# Designing a minibinder against a pyridoxamine 5'-phosphate oxidase family protein

The target is a bacterial pyridoxamine 5'-phosphate oxidase family protein.

Target sequence: MTPLDQIAPAFVEMAHSIVWASVATVDADGKPRTRILHPYWEWDGIDLFGWIATVPSRVKRAHLAAHPEMSVSYWSPSHDTCSSECLVEWYTDDETRKAVWDRFANGPQPVGYDPRIIPMWKDGPTSKEFAVLRLSPYRLRVMPGTVMTQGEGEVLLWHS

Starting binder sequence: GFEDMTYEEILAAYRPLVEEEYKDRPHYSASAAEDVARYFVFLYLQEGVPEGMSPEEYFRSVI

Predicted starting complex, target first:
């Protein structure tokens, strides 16, 4: 099993280069649902965590209330893939919402973007429709596309 | 049923809801209202008509 301090930087690098993830949640009956979201991951040398800025739809709220977990999967045209299974928590305080807003707004390309491009967020990080999720990974996978296409490279795996 | 609504039918349902909710917000404009309405259509369709929810019920669940 790959140590966290090895896989976390690799995961962040690949995830931030792909940017858009397919994210699964689970309803109260145990059935999955997916959507495309844009996580921002942070590795501080000790802990890996992610942020999602999102409109807090009824489906996301209901699923996460029943099952506070997400499966996050990335795929690129070169067949790079990486994934994370996470515990998930809503943050509603203005300080966290502003900090996460700034993470995206000041983030490096291509993962960074101006959140005001989302029409309902024009009023800034205190917009009612601007909600924040914190993702705490308990499982990670990183697989370079060359493993699939050429049999070259290494699959990295970690779990807590 | 709601699962049979076209993009334009859903958009038409959102325009008055967006106008009423957003008219007094600081950065509201007519072009912003249309963009908000279109984004709500995108969200509603992406979630696959969640639980047989009408466009209005979905809007209220976000707001």
């Amino acid at each position: 099993m790959t140590p966290l301090d090895q896989i976390a930087p690799a995961f962040v690098e690949m995830a931030h280069s792909i940017v858009w993830a397919s994210v699964a949640t689970v309803d109260a009956d145990g059935k999955p649902r997916t959507r495309i979201l844009h996580p921002y991951w942070e590795w501080d040398g000790i802990d890996l965590f992610g942020w999602i800025a999102t409109v807090p739809s009824r489906v996301k709220r209901a699923h996460l209330a029943a099952h506070p977990e997400m499966s996050v999967s990335y795929w690129s045209p070169s067949h790079d893939t990486c994934s994370s299974e996470c515990l998930v928590e809503w943050y509603t305080d203005d300080e966290t919402r502003k900090a996460v807003w700034d993470r995206f707004a000041n983030g490096p390309q291509p993962v960074g973007y101006d959140p005001r491009i989302i029409p309902m967020w024009k009023d800034g990080p205190t917009s009612k429709e601007f909600a924040v999720l914190r993702l705490s990974p308990y499982r990670l996978r990183v697989m370079p596309g060359t493993v699939m296409t050429q049999g070259e490279g290494e699959v990295l795996l970690w779990h807590s | 049923g709601f699962e049979d609504m076209t993009y334009e039918e859903i958009l038409a349902a959102y325009r008055p809801l967006v106008e009423e909710e957003y008219k007094d917000r600081p950065h509201y404009s007519a072009s912003a209202a249309e963009d908000v309405a279109r984004y709500f259509v995108f969200l509603y369709l992406q979630e696959g008509v969640p639980e047989g929810m009408s466009p209005e019920e979905y809007f209220r669940s976000v707001i």

All structures here are computed models, so every effect on binding is a prediction rather than a measurement.

## Round 1: L43K, P50I and V62I

In the binder's helix 2, L43 rests against target V55 and P50 against target V59. V62, in helix 3, only grazes target V55, S57 and R61.

With L43K, P50I and V62I, predicted affinity is lower, and the starting design remains the baseline. The variant has no reliable modeled placement. Putting a charged lysine against a valine may be costly, but the changes cannot be judged separately.

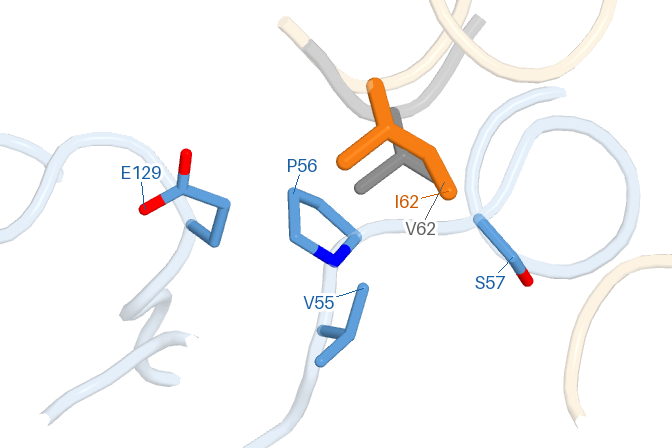
V62I near target V55, P56, S57 and E129, with the old side chain gray, the new one orange and target residues blue. Each close-up shows one of several predicted models, with close polar atoms joined by dashes; the text follows the consensus of the predictions, so the two can differ.

## Round 2: R25P and V62A

R25P replaces a loop arginine that forms a salt bridge with target E129 while lying near the like-charged target K128. V62A shortens the valine that grazes the target.

This variant is expected to be a weaker binder and is set aside. Its binding geometry is uncertain, though proline cannot keep the salt bridge and alanine offers less surface to bury.

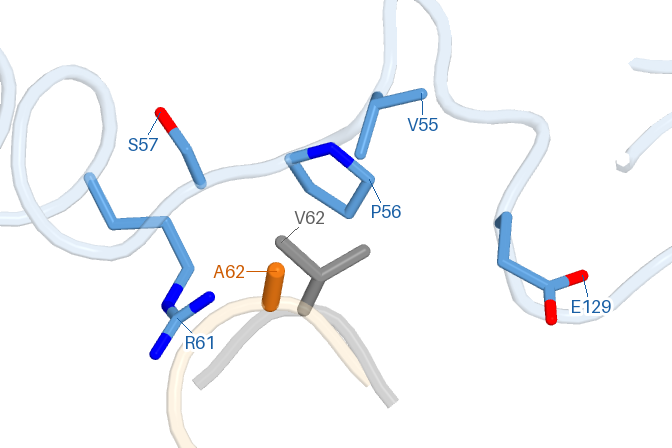
V62A with target V55, P56, S57, R61 and E129.

## Round 3: A32D and V62I

A32D adds a negative charge at a helix 2 position with no consistent target contact. V62I slightly enlarges the loosely engaged valine.

Predicted affinity is higher, and both changes enter the baseline. Binder D32 forms a salt bridge with target K122, and I62 settles against target V55 and S57. The binder's unchanged Y28 gains hydrogen bonds to the backbone of target P119, M120 and K122. These gains apparently outweigh losses between binder Y22 and target E129, and between binder E47 and target R33 and R35. Since V62I also appears in round 1, it does not guarantee improvement.

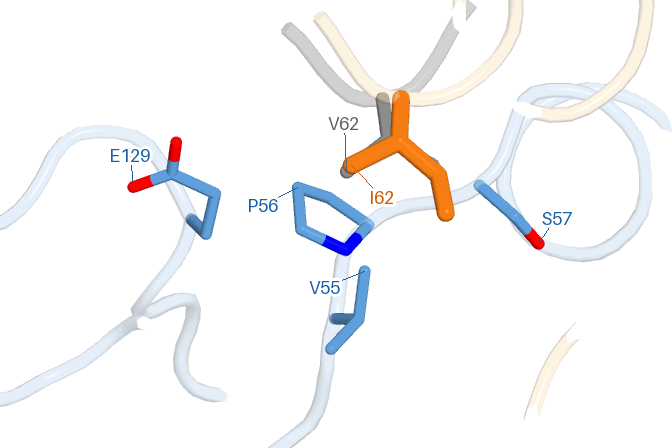
V62I beside target V55, P56, S57 and E129.

## Round 4: Y22S and S61Y

The binder's Y22, in helix 1, hydrogen-bonds to target E129. Its S61, in helix 3, sits against target R58 and makes backbone-mediated hydrogen bonds with target R58 and R61.

Y22S and S61Y give much lower predicted affinity, so the baseline stands. No dependable complex emerges. Serine may be too short to reach the glutamate, and tyrosine too bulky for the close approach at binder position 61.

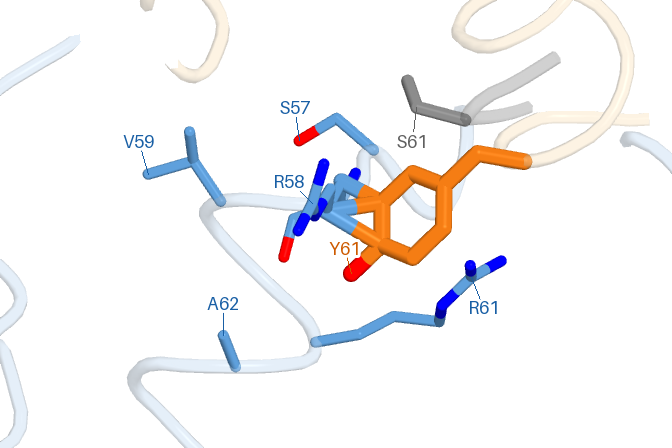
S61Y with target S57, R58, V59, R61 and A62.

## Round 5: Y28F and E51R

Y28F removes the hydroxyl from the loop tyrosine that bonds to the target backbone and leans on target K122 and D123. E51R reverses the charge of a helix 2 glutamate that pairs with target R33 and touches target V59.

The result is expected to be a far weaker binder and is dropped. Its contacts cannot be assigned, but lost hydroxyl bonds and repulsion between arginines are both plausible causes.

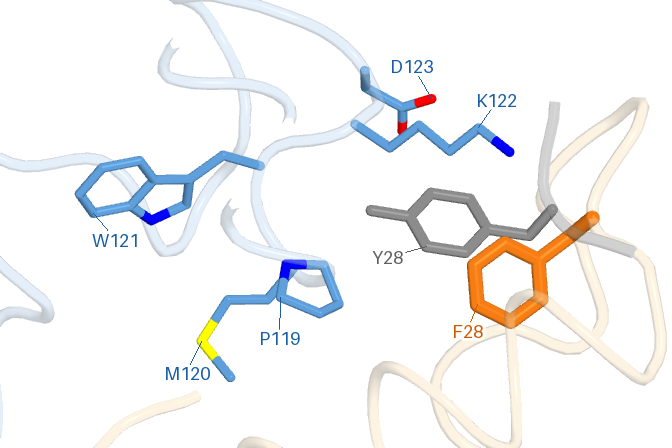
Y28F laid onto the earlier design's pose, with target P119, M120, W121, K122 and D123.

## Round 6: Y22K and E47S

Y22K replaces the tyrosine bonded to target E129. E47S shortens a helix 2 glutamate that hydrogen-bonds to target S57 and forms a salt bridge with target K60.

Predicted affinity is far lower, leaving the baseline unchanged. The model cannot place this binder with confidence. Serine gives up the charge pairing, and a flexible lysine may substitute poorly for an aromatic ring, even near a glutamate.

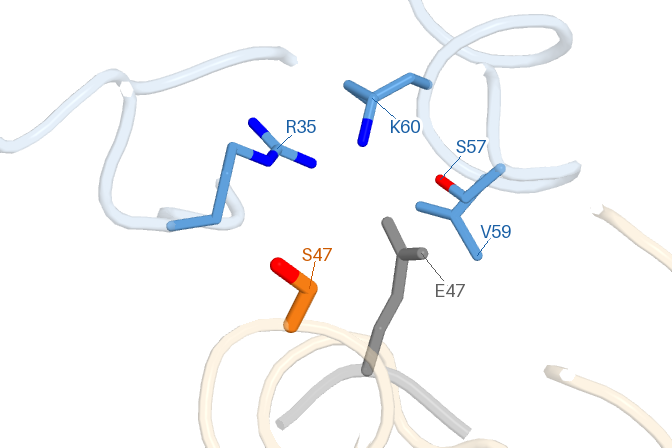
E47S with target R35, S57, V59 and K60.

## Round 7: V36M and E51R

V36M lengthens a helix 2 side chain resting on target P119. E51R again replaces the glutamate beside target R33 and V59.

A much weaker binder is expected, and neither change is kept. The binding mode is unresolved. Sharing E51R with round 5 makes charge reversal a suspect, although methionine could also crowd the target's proline.

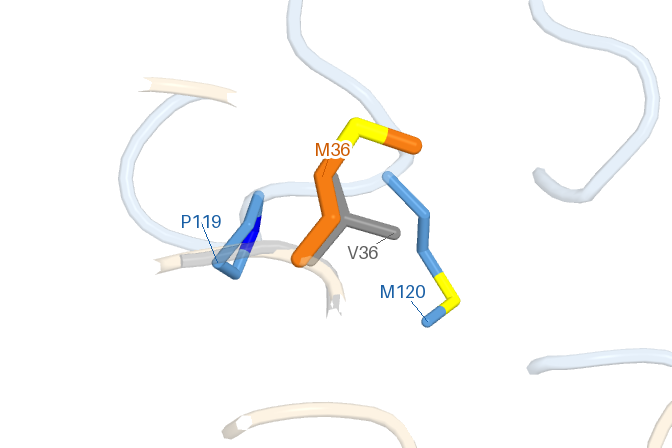
V36M laid onto the earlier design's pose, with target P119 and M120.

## Round 8: Y39M and E47P

In the binder's helix 2, Y39 covers target I118, P119 and M120, while E47 engages target S57 and K60.

After Y39M and E47P, predicted affinity is much lower, and the baseline holds. There is no trustworthy interface to inspect. Proline removes the charge and lacks the backbone NH used in helical hydrogen bonding, so it may distort helix 2.

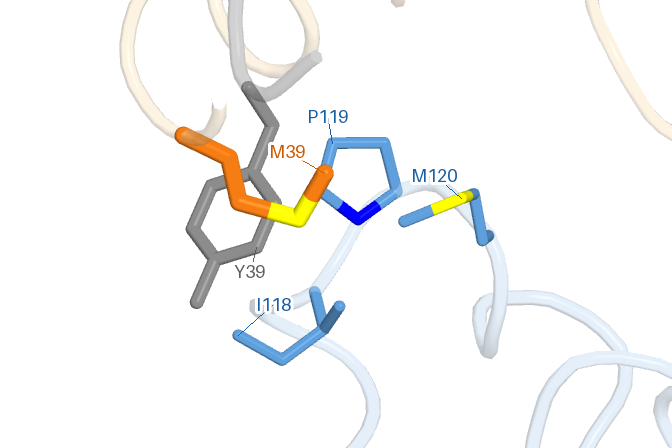
Y39M with target I118, P119 and M120.

## Round 9: Y39M and I63Y

Y39M again replaces the ring over target I118, P119 and M120. This time it accompanies I63Y, at the binder's C-terminal residue, which touches target E129.

The pair is expected to make a stronger binder and joins the baseline. Binder M39 retains contact with target P119 and M120, while Y63 lies along target K128 and E129 and hydrogen-bonds to the latter. Tyrosine probably suits these long, charged side chains by offering both a broad ring and a polar tip. Methionine is evidently tolerated here, which points to E47P as the likely problem in round 8.

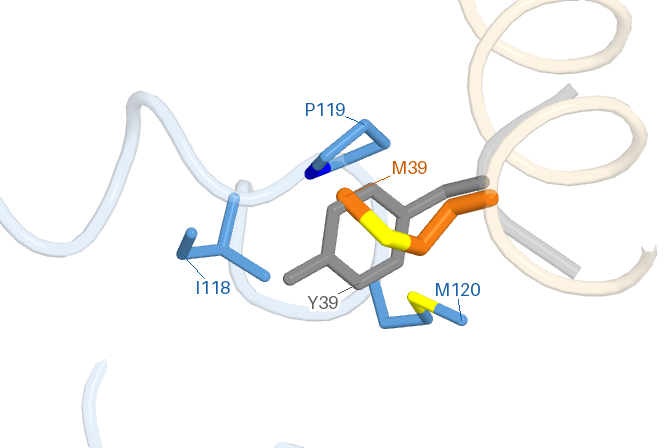
Y39M beside target I118, P119 and M120.

## Round 10: M39L and Y58H

M39L puts a branched side chain where methionine meets target P119 and M120. Y58H shrinks a helix 3 ring that rests on target S57.

Predicted affinity is far lower, so both changes are discarded. Binder L39 keeps the same partners, but H58 has no persistent contact. Binder E51 loses target R33 and V59, and Y28 slips off target D123, while E47 regains target R33 and R35 and P50 meets target R58. The pattern suggests a shifted interface, which either change could cause.

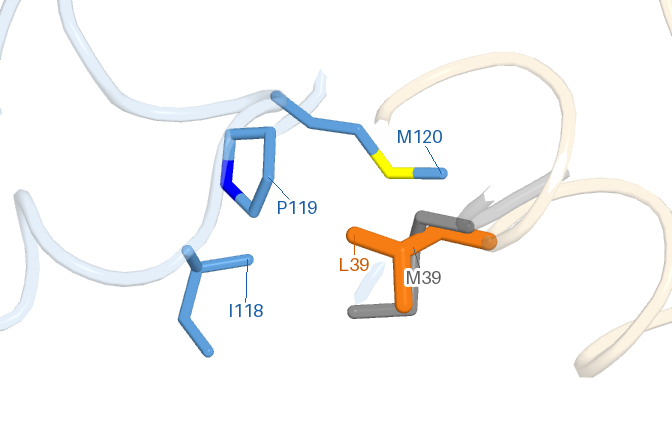
M39L with target I118, P119 and M120.

## Round 11: P50A and E51R

These changes affect neighbors in the binder's helix 2. P50 now only brushes target R33, whereas E51 pairs with that arginine and touches target V59.

The variant is expected to be a much weaker binder and is not retained. Like the earlier E51R variants, it has no convincing bound arrangement. This recurrence with different companion changes suggests that a positive charge is unwelcome near target R33.

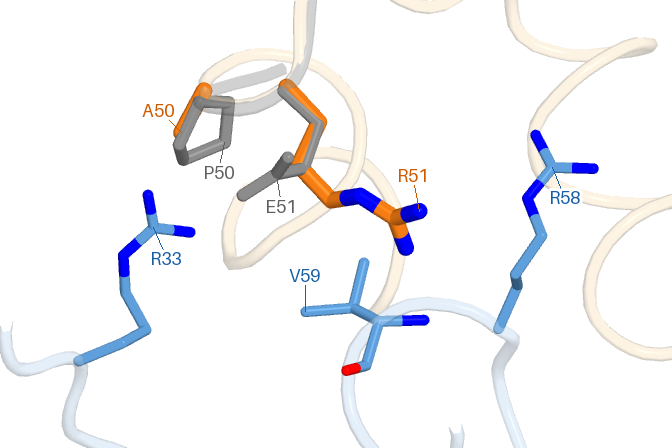
E51R and P50A laid onto the earlier design's pose, with target R33, R58 and V59.

## Round 12: H27N, D32A and Y63Q

H27N alters a loop residue with a backbone-mediated hydrogen bond to target K122. D32A removes the salt bridge to the same lysine, and Y63Q replaces the ring along target K128 and E129.

Much lower predicted affinity leaves the baseline in place. Binder N27 hydrogen-bonds to target D123, but A32 and Q63 scarcely reach the target, and Y28 loses its bonds to the target backbone. Those bonds appear alongside D32 in round 3, so the aspartate may help position the tyrosine.

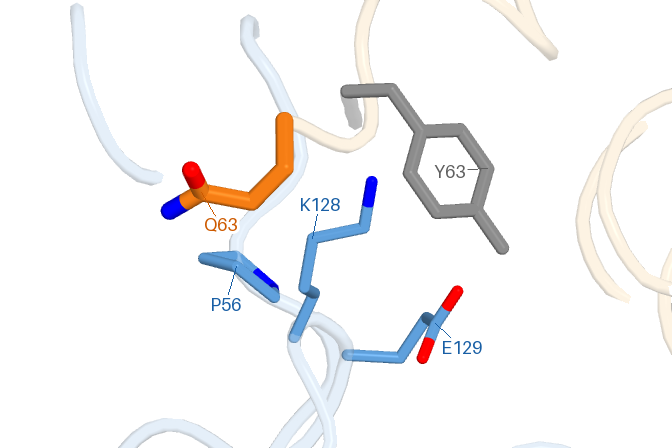
Y63Q with target P56, K128 and E129.

## Round 13: E21M and Y22R

In the binder's helix 1, E21 forms a salt bridge with target K128 but also lies near the like-charged target E129. Binder Y22 hydrogen-bonds to that glutamate.

E21M with Y22R is expected to give a weaker binder, and the baseline stays. Binder M21 merely skims target E129, and R22 finds no stable partner. Bonds from binder H27 to target K122 and from binder Y28 to target M120 also disappear, suggesting that helix 1 contacts help steady the adjoining loop.

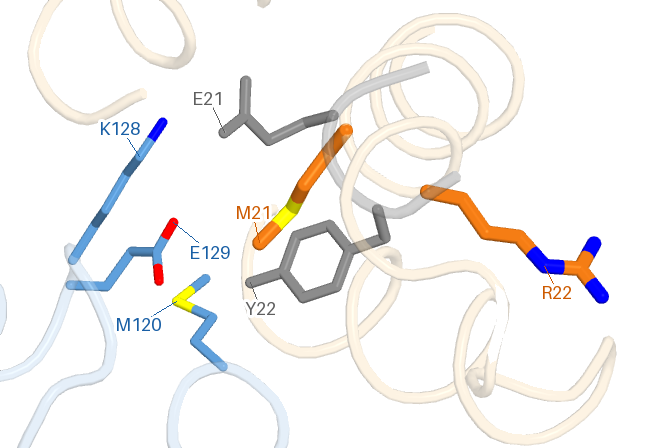
E21M and Y22R with target M120, K128 and E129.

## Round 14: V36L and L43V

V36L enlarges the helix 2 valine seated on target P119 and M120. L43V shortens a leucine in the same helix that now lightly touches target V55 and M120.

Predicted affinity is much lower, and the pair is rejected. Binder L36 keeps its partners and V43 meets target M120. However, the binder's P26 and H27 now engage target D123, while its Y28 loses bonds to target P119 and M120. Reshaping the hydrophobic face may therefore disturb polar contacts nearby.

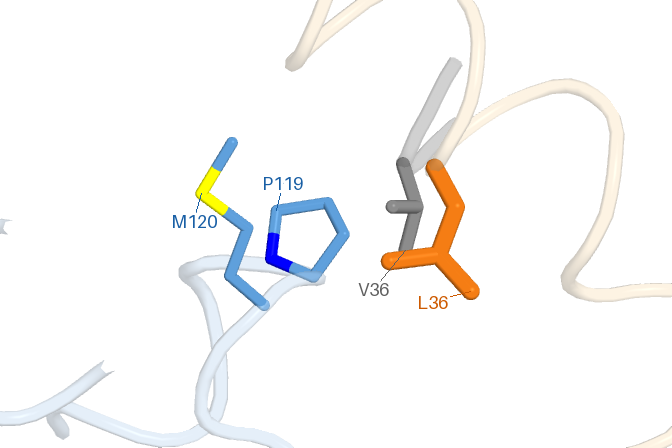
V36L with target P119 and M120.

## Round 15: H27S, A30D and A33L

H27S places a small polar side chain at the loop position bonded to target K122. A30D and A33L replace helix 2 alanines with no lasting target contact.

Predicted affinity is higher, making this the new baseline. Binder S27 hydrogen-bonds to target D123, while D30 and L33 still lack steady partners. Binder N27 also bonds to that aspartate in round 12, so contacts explain the gain only partly. An aspartate near the start of a helix may also stabilize the fold.

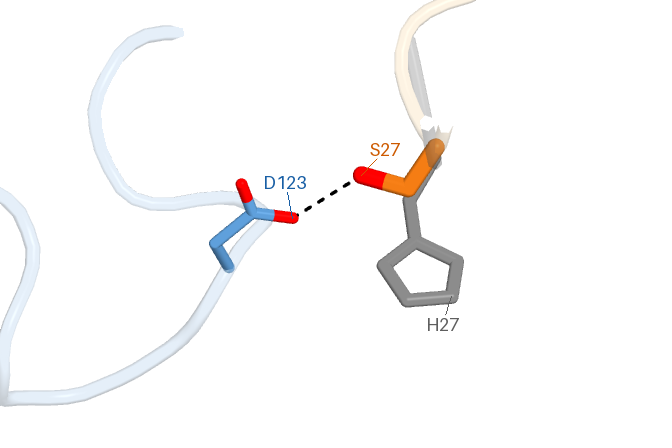
H27S with target D123.

## Round 16: R25A, V36P and E51D

R25A removes the loop's salt bridge to target E129. In helix 2, V36P replaces the valine on target P119 and M120, and E51D shortens the acid reaching target R33 and V59.

This design is expected to be a far weaker binder, so the baseline is kept. Its placement is uncertain. Proline may kink the helix, and the shorter side chains may forfeit charge pairing.

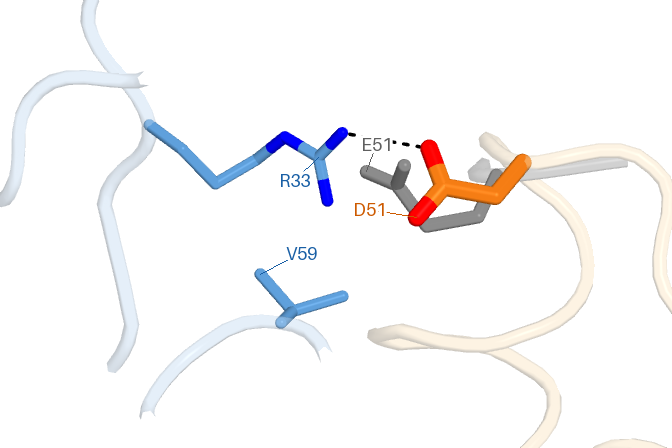
E51D with target R33 and V59.

## The final design and what the target favors

The best design comes from round 15 and carries H27S, A30D, A32D, A33L, Y39M, V62I and I63Y. Its interface is modeled with confidence, and its predicted affinity is much higher than the starting design's.

Final binder sequence: GFEDMTYEEILAAYRPLVEEEYKDRPSYSDSDLEDVARMFVFLYLQEGVPEGMSPEEYFRSIY

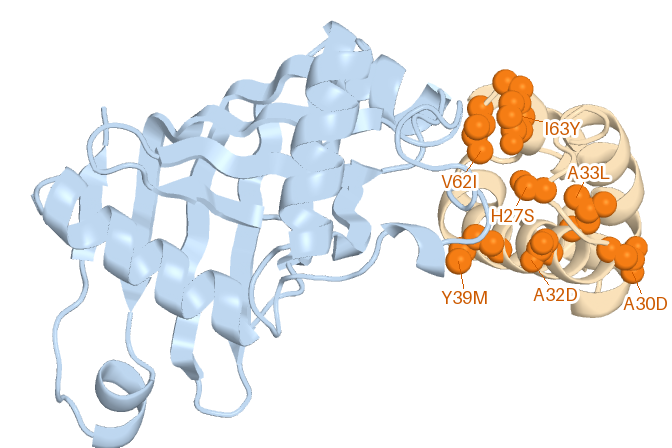
The final complex, with the target pale blue, the binder pale orange and side chains that differ from the start as orange spheres.

The predictions favor a hydrophobic helix face over target P119 and M120, supplied by binder V36, M39, F40 and L43. Beside it, they favor tyrosine at binder position 28 to bond with the target backbone, aspartate at 32 for target K122, and a small polar residue at 27 for target D123.

Around this center, complementary charges are favored: binder E21, R25, E47 and E51 pair with target K128, E129, K60 and R33, respectively. Binder Y22 and Y63 hydrogen-bond to target E129, the small binder S61 fits against target R58, and the hydrophobic binder I62 covers target V55 and S57.

Because the changes always come in combination, individual preferences remain inferences. Within that limit, the predictions argue against a positive charge at binder position 51, proline at 36 or 47, larger side chains at 36 or 61, replacing Y22, and anything that pulls Y28 away from the target backbone.